The starting design is an antibody Fv that sits against a mostly helical patch of a bacterial SUI1 domain-containing protein. Its heavy chain (HC) makes most of the contact, with a little help from the light chain (LC). The structures and binding changes described here all come from computation, and none was measured in the lab.

Target sequence: MSKGDIIYSSDGSGKNIAKKKKKASYADIVPSETTLKLRIEKKGRGGKSVTVVFELPENPEYFKKLSKSLKSLCGTGGSFKDNQIEIQGDQREKIRPHLEKLGFIVKG

Starting design: VH: EVQLVESGGGLVQPGGSLRLSCAASGFTFSKYDMNWVRQAPGKGLEWVSWIDDFGGFTYYADSVKGRFTISRDNAKNSLSLQMNSLRDEDTAVYYCARLPARGEPFKSDVWGQGTTVTVSS VL: DIQMTQSPSSVSASVGDRVTITCRASQGINNKVAWYQQKPGKAPKFLIYAADKLHSGVPSRFSGSGSGTDFTLTISSLQPEDFATYYCLQYDRYPNTFGGGTKVEIK

Predicted complex (target, then binder):
Amino acid sequence: MSKGDIIYSSDGSGKNIAKKKKKASYADIVPSETTLKLRIEKKGRGGKSVTVVFELPENPEYFKKLSKSLKSLCGTGGSFKDNQIEIQGDQREKIRPHLEKLGFIVKG
Amino acid sequence: EVQLVESGGGLVQPGGSLRLSCAASGFTFSKYDMNWVRQAPGKGLEWVSWIDDFGGFTYYADSVKGRFTISRDNAKNSLSLQMNSLRDEDTAVYYCARLPARGEPFKSDVWGQGTTVTVSS
Amino acid sequence: DIQMTQSPSSVSASVGDRVTITCRASQGINNKVAWYQQKPGKAPKFLIYAADKLHSGVPSRFSGSGSGTDFTLTISSLQPEDFATYYCLQYDRYPNTFGGGTKVEIK
Repeated sequence: MSKGDIIYSSDGSGKNIAKKKKKASYADIVPSETTLKLRIEKKGRGGKSVTVVFELPENPEYFKKLSKSLKSLCGTGGSFKDNQIEIQGDQREKIRPHLEKLGFIVKG
Repeated sequence: EVQLVESGGGLVQPGGSLRLSCAASGFTFSKYDMNWVRQAPGKGLEWVSWIDDFGGFTYYADSVKGRFTISRDNAKNSLSLQMNSLRDEDTAVYYCARLPARGEPFKSDVWGQGTTVTVSS
Repeated sequence: DIQMTQSPSSVSASVGDRVTITCRASQGINNKVAWYQQKPGKAPKFLIYAADKLHSGVPSRFSGSGSGTDFTLTISSLQPEDFATYYCLQYDRYPNTFGGGTKVEIK
């Protein structure tokens, strides 16, 4: 199936596309052709840092897995939401090399 | 003692399948990414496949992509390589090697002794 | 894919000689080169990462250098236990790729 040709049905309804497929698909992620960006946000009253990985290509399944990998790497909480990954704390020193290990171009 | 032991090699006809296993002991397996590397008789080293410590990400050499599948079971301290549609050029000694999950994949400090796969009619 | 061209394919040298092995990448790979030693019938042994950083426990007669596309492994004073085949590995991109190897023979 071509990248980005057909959009998955994310609600699991199984709606058929008249030709042959009933769920949307997302382009495969090719890390060497993909730039991810990092930033630090301050949240809450204590000014606690959150590391945000943003400008993700649309592929929720891939980036949910990456979110789990980054949480495990950093030993802390995080979430995947609004097509961004958030990891508690300032984790750039751990996250950047890990994303580069996976083959991504990383800015921020 | 830190140890990796490969198994599952053997003689197989072209088009056949084999599943290699790599048993890990003496270290926390789930803290390590894993490689498969092979060496054809009288030839150099060829990187085959990599899997992260989580088991969520994999990469393959072009020569095996679509035919080989790397997997791991962290509860059993085991790494596997499912090899399908085998060809004569897949004949090699297959090594598993660990890499620290943090840091560079080049740091394959512990290797097994290898298991031999022979693809011959 | 990145091709790693390693030379020479073999070298004969005496104990005490300085031996230099080169590896050229088909594209720039910054400093993302590792070097491995392999003795006959044995699994490879890790020597050097990041082109020039020696792994713990590797004798100081081994050194690496280079960046971009041209890299070298040097053995400053060859010892009998250094008889082996040496491989460079680029790890800048997947698929990772080894050089073709250099066999060092002691004579």

Residues are numbered sequentially along each chain, not by an antibody scheme. Binder residues carry an HC or LC label, and unlabelled residues belong to the target.

Much of the interface gathers around the target's K101 and L102, at the end of a helix. HC D33 forms a salt bridge with K101, HC A101 hydrogen-bonds to that lysine through its own backbone, and HC W50 lies against both K101 and L102. LC Y94 and HC Y59 hydrogen-bond to the backbones of K101 and L102, respectively. Nearby, HC F57 nestles among Y62, K65, L66 and L102, the backbone of HC G56 bonds to K65, and HC R102 rests on L73.

The first step is HC W50→K, in CDR-H2, and the predicted result is a large gain in binding. The lysine only grazes K101, where the tryptophan covered K101 and L102, so the site itself doesn't explain the gain. It may come from contacts that form elsewhere: HC D52 meets L102, HC F54 meets S69, and HC R102 hydrogen-bonds to the backbone of F104. This variant becomes the working design, the best so far and the base for further mutations.

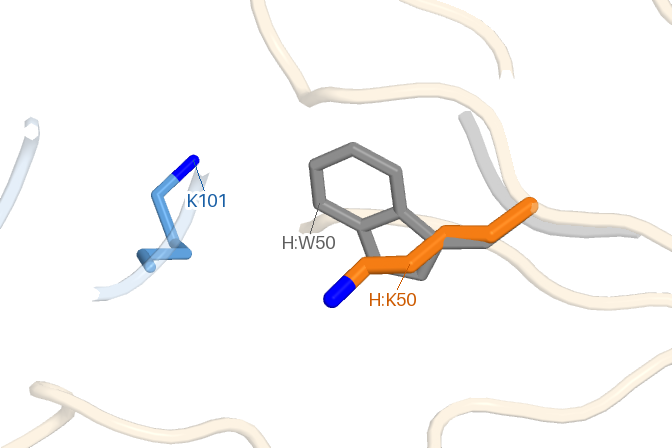
HC W50→K beside target K101, with the old binder laid onto the new pose, the old side chain in gray, the new one in orange and the target in blue. In every panel, a dashed line is a polar contact in that particular model; the text counts only contacts that most of the models share.

Next, HC K50→W + HC D53→E + HC G56→A makes the Fv a stronger predicted binder. The pose shifts, and the restored tryptophan again covers K101 and L102. HC E53 keeps the aspartate's salt bridge to K101, while HC A56 retains the backbone bond to K65 and adds packing against it. HC F54 and HC R102 both reach L73. No single mutation can take the credit, and all three pass into the working design.

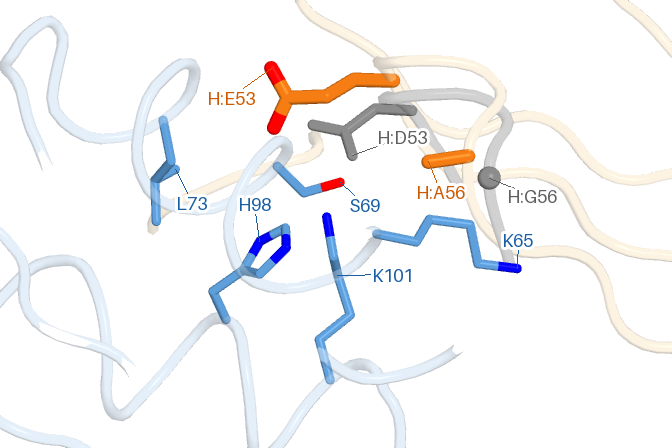
HC D53→E and HC G56→A, with target K65, S69, L73, H98 and K101.

HC A56→G + HC A101→S + LC N31→R leaves the modelled hold on the target looser. Without its methyl group, HC G56 stops packing against K65, and HC S101 loses the backbone bond to K101. LC R31, like the asparagine before it, makes no lasting contact. Either loss could matter, but the pose also moves and the effects can't be separated. The working design stays as it was.

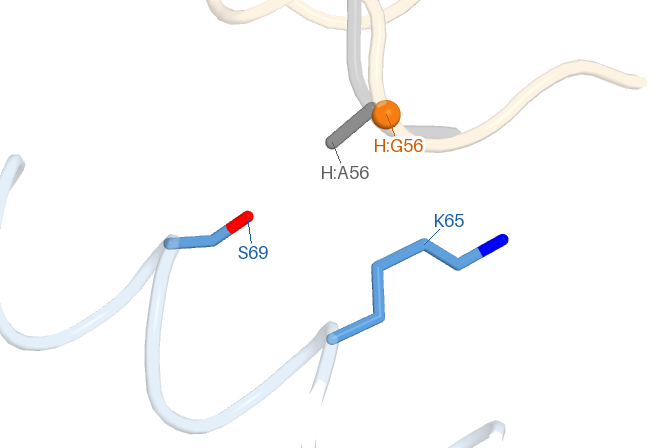
HC A56→G near target K65 and S69.

Once HC A101→D is made in CDR-H3, the binder is expected to grip about as tightly as the working design does. The aspartate packs against K101 in place of the backbone bond, with no salt bridge despite the opposite charges. HC R102 trades L73 for hydrogen bonds to the backbones of G103 and F104, and HC W50 slips off K101. Gains and losses seem to cancel, and the alanine stays.

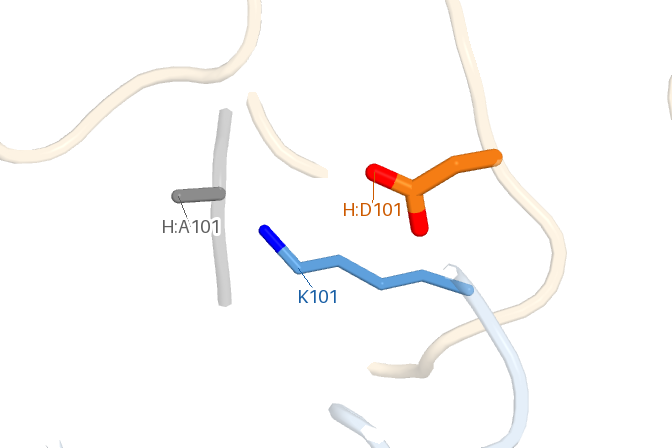
HC A101→D beside target K101, with the old binder laid onto the new pose.

Following HC A101→Y, the Fv is predicted to bind more weakly. The ring finds no stable partner, and the backbone bond to K101 disappears. As with aspartate, HC W50 leaves K101 and HC R102 leaves L73, but this time no new contacts appear to offset them, which may explain the difference. The tyrosine is dropped.

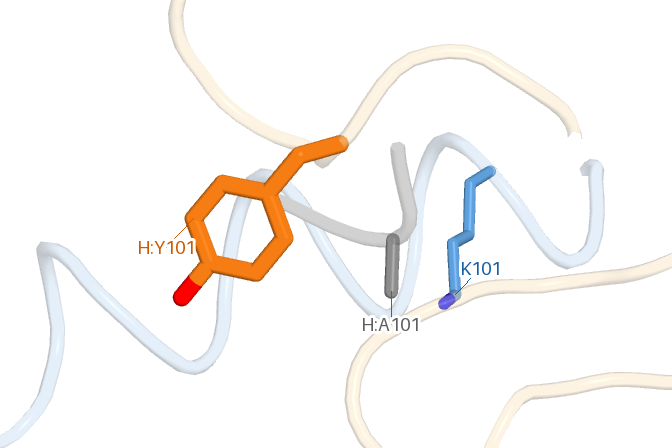
HC A101→Y and target K101.

With HC D52→L, the computed affinity falls sharply. This CDR-H2 aspartate has no steady contact with the target in the working design, yet the leucine variant cannot be placed with any confidence. Contacts offer no explanation. One possibility is that the small, charged side chain helps shape a loop that carries much of the interface. The aspartate is retained.

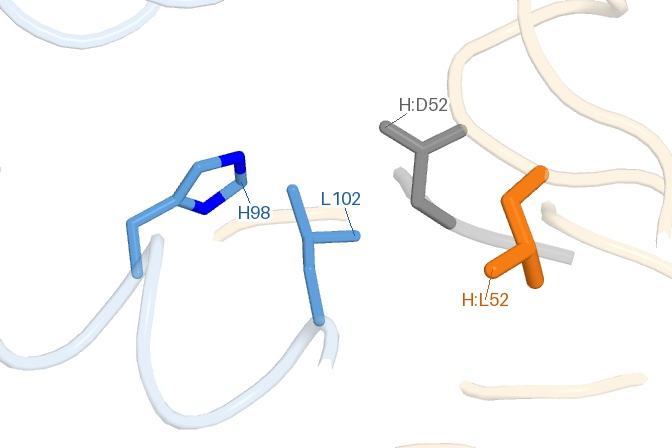
HC D52→L near target H98 and L102.

For LC Y94→M, in CDR-L3, the prediction is a loss of binding. Methionine has no side-chain hydrogen-bond donor, so it cannot replace the tyrosine's bond to the K101 backbone. The pose shifts, and HC Y59 and HC A101 lose their bonds to the same helix end. New contacts from HC E53 to H98 and from HC R102 to F104 apparently fail to compensate, and the mutation is set aside.

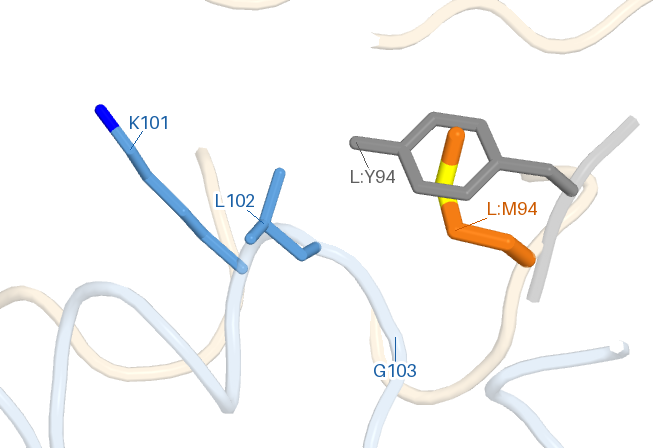
LC Y94→M with target K101, L102 and G103.

HC D33→Y + HC D52→P + LC Y94→N yields a far weaker predicted binder, with no reliable pose to inspect. Together these mutations remove an acid that pairs with K101, put a rigid proline into CDR-H2, and shorten the side chain that reaches the K101 backbone. Any of these could hurt, and none is carried forward.

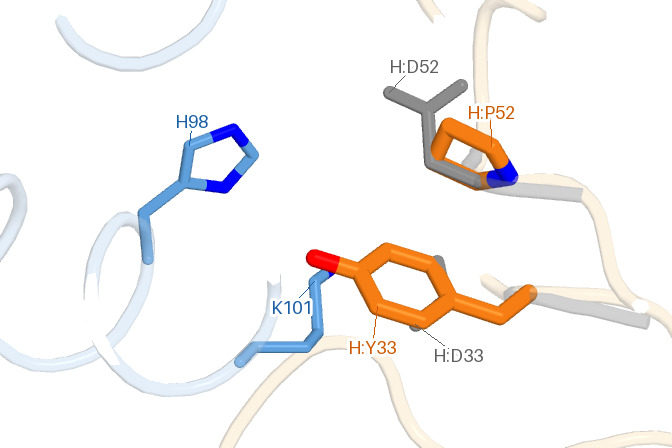
HC D33→Y and HC D52→P near target H98 and K101, with the variant laid onto the earlier design's pose.

HC F57→V loosens the predicted hold on the target. Valine still touches Y62 and L66 but no longer reaches K65 or L102, which suggests that a small hydrophobic group cannot span this patch as the ring does. HC D52 gains a hydrogen bond to S69 and HC Y59 gains one to Y62, while HC A56 and LC Y94 lose theirs. The working design keeps its phenylalanine.

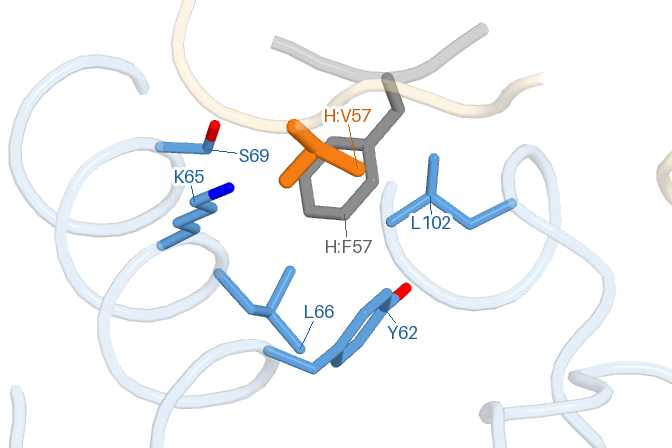
HC F57→V among target Y62, K65, L66, S69 and L102.

After HC W50→D + HC F57→L + LC Y94→E, the binder is expected to grip far more loosely than the working design. Three aromatic residues around K101 and L102 go at once, and no trustworthy pose emerges. Acids might look like natural partners for a lysine, but they probably cannot replace the broad packing surface of a ring, and a charged glutamate cannot donate a hydrogen bond. The set is discarded without revealing which mutation matters most.

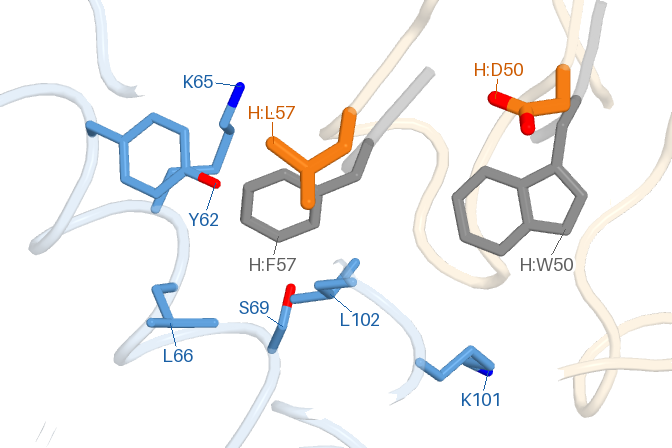
HC F57→L and HC W50→D near target Y62, K65, L66, K101 and L102, with the variant laid onto the earlier design's pose.

Following HC A56→L, the modelled binding is about as strong as before. Leucine preserves the backbone bond to K65 and extends the packing from K65 to K68 and S69. There is evidently room for a larger side chain, but these polar neighbours may offer a leucine little in return. The alanine remains.

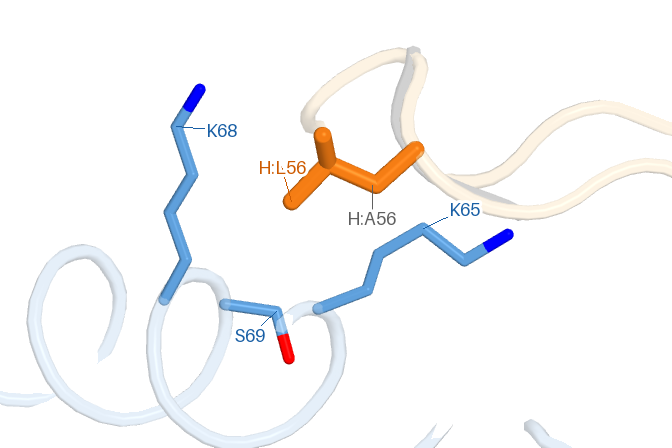
HC A56→L alongside target K65, K68 and S69.

With HC F106→S + LC R93→S + LC N96→R, the predicted affinity stays roughly where it was. Of these CDR3 positions, only LC 93 so much as brushes the target, at S32, and it does so with either side chain. Elsewhere, HC R102 leaves L73 for backbone bonds with K101, G103 and F104, while HC W50 and HC A101 lose contacts with K101. The exchange looks even, and the working design is unchanged.

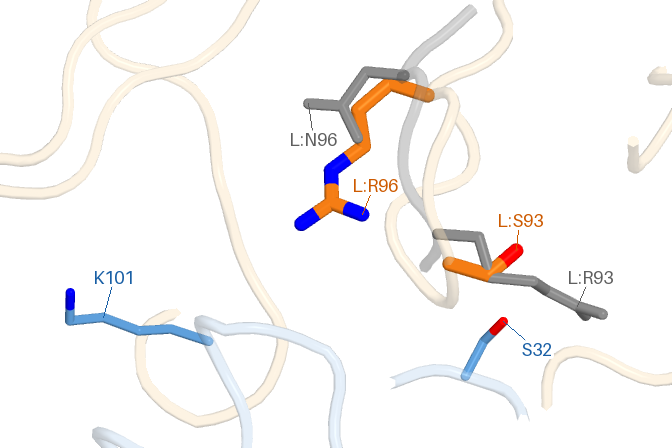
LC R93→S and LC N96→R, with target S32 and K101.

The computed verdict on HC F54→Y + HC F57→Q + HC R102→L is a large loss of binding. In the working design, HC F54 lies against S69, S72, L73 and H98, HC F57 covers the patch around L66, and HC R102 leans on L73. Making both phenylalanine sites more polar may disturb that packing, but the variant's pose is too uncertain to tell, and losing the arginine could also contribute. All three are left behind.

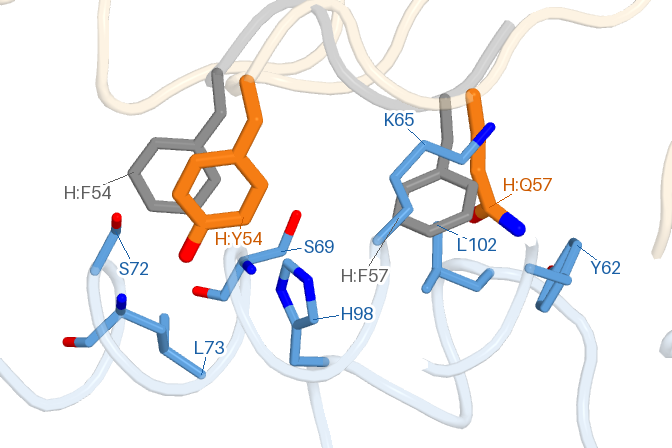
HC F57→Q and HC F54→Y near target Y62, K65, S69, S72, L73, H98 and L102, with the variant laid onto the earlier design's pose.

HC D52→S leaves the Fv a weaker binder in the prediction. Neither side chain holds a contact with the target, so the effect seems indirect. HC W50 and HC A101 lose contacts with K101 and HC R102 leaves L73, although HC E53 gains a hydrogen bond to H98. Serine costs less than leucine did, which fits a loop-shaping role that a small polar residue can only partly fill. The aspartate stays.

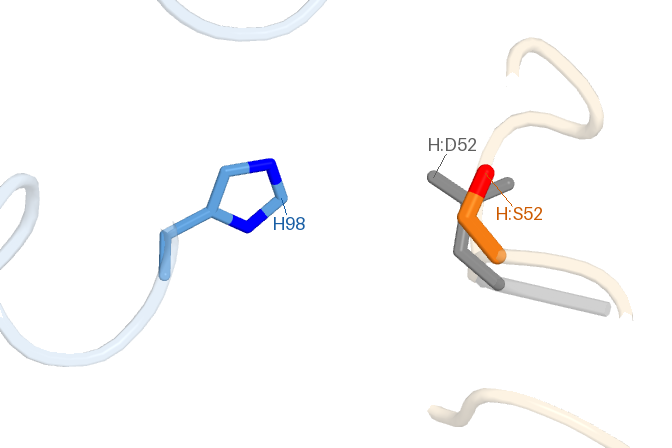
HC D52→S near target H98.

HC Y59→K makes the modelled hold much looser. The lysine still hydrogen-bonds to the L102 backbone, and the only contact lost is the bond from LC Y94 to K101. That seems too little to account for so large a drop, though it hints that the tyrosine ring helps position its neighbours. The lysine is not kept.

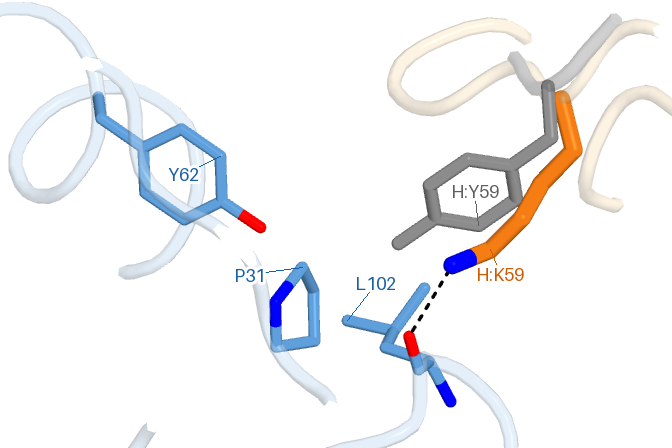
HC Y59→K with target P31, Y62 and L102.

Once LC Y94→W is in place, the binder is predicted to grip more tightly than the working design does. Tryptophan can donate a hydrogen bond from its ring NH, and it maintains the link to the K101 backbone that methionine lost. Since tyrosine makes that link too, the contacts don't explain the gain, although the larger ring may present its donor at a better angle. LC W94 joins the working design.

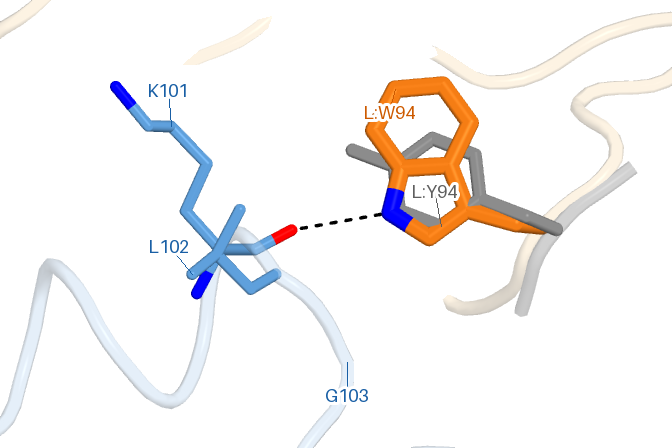
LC Y94→W beside target K101, L102 and G103.

Following HC Y59→L, the Fv is expected to bind much more weakly. The tyrosine both packs against L102 and bonds to its backbone, and leucine does neither. Taken with the lysine variant, this suggests that the position needs a ring and a donor together, since neither a flexible donor nor a plain hydrophobic group will stand in. The tyrosine is retained.

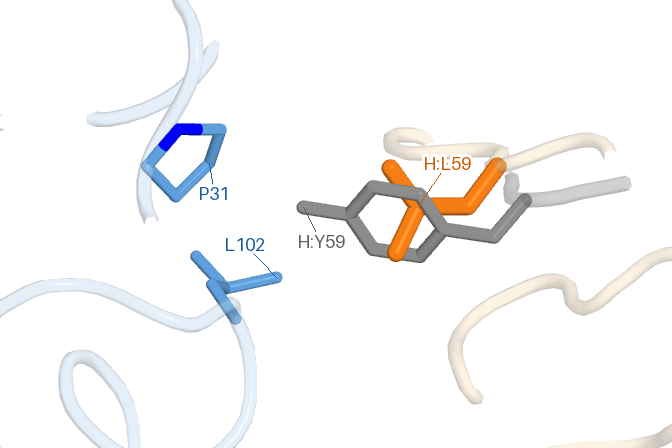
HC Y59→L near target P31 and L102.

With HC E53→K + HC F57→S + HC R102→E, the computed affinity drops steeply. The pose shifts, and HC S57 only skims L102, giving up Y62, K65 and L66. HC E102 leaves L73 and merely grazes P97, while HC K53 is as marginal a contact as the glutamate it replaces. Losing the ring is a plausible cause, given the valine result, but two charge reversals come with it. None is adopted.

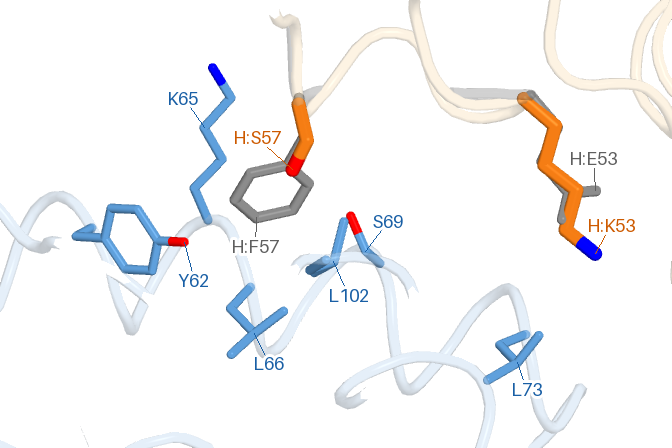
HC F57→S and HC E53→K, with target Y62, K65, L66, S69, L73 and L102.

The best design of the series differs from the start by HC D53→E + HC G56→A + LC Y94→W. It is predicted to bind far more strongly than the starting design, and its interface is modelled with confidence.

Final design: VH: EVQLVESGGGLVQPGGSLRLSCAASGFTFSKYDMNWVRQAPGKGLEWVSWIDEFGAFTYYADSVKGRFTISRDNAKNSLSLQMNSLRDEDTAVYYCARLPARGEPFKSDVWGQGTTVTVSS VL: DIQMTQSPSSVSASVGDRVTITCRASQGINNKVAWYQQKPGKAPKFLIYAADKLHSGVPSRFSGSGSGTDFTLTISSLQPEDFATYYCLQYDRWPNTFGGGTKVEIK

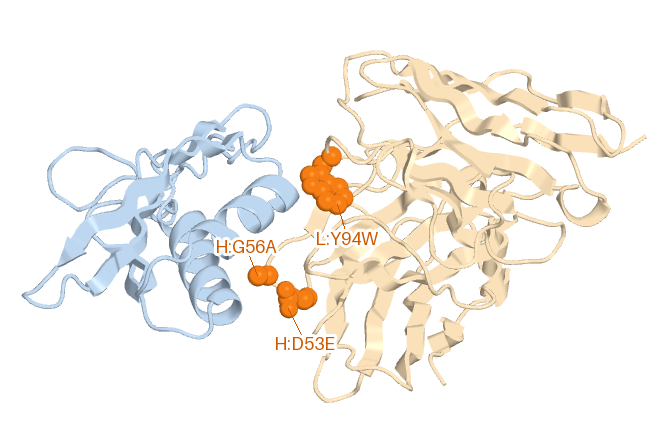
The whole final complex, with the target in pale blue, the binder in pale orange and the side chains that differ from the start as orange spheres.

Against this target, the predictions favor a binder that surrounds the helix end at K101 and L102 and lays aromatic rings along the neighbouring helix. At the helix end, that means rings that can donate a hydrogen bond to the target's backbone: tyrosine at HC 59, and tryptophan ahead of tyrosine at LC 94. HC D33 supplies the salt bridge to K101, though it is never varied alone, and alanine or aspartate suits HC 101. Along the helix from Y62 to L73, the favored arrangement has phenylalanine at HC 57 and alanine or leucine at HC 56, with HC F54 and HC R102 covering L73.

The predictions also favor keeping aspartate at HC 52, despite its lack of steady contact in the best design. HC 50 is less settled, since lysine helps greatly in the starting context while the best design carries tryptophan. The changes to avoid are shrinking HC F57, taking the ring from HC Y59, removing the donor at LC 94, putting a bulky ring at HC 101, and replacing several interface aromatics at once.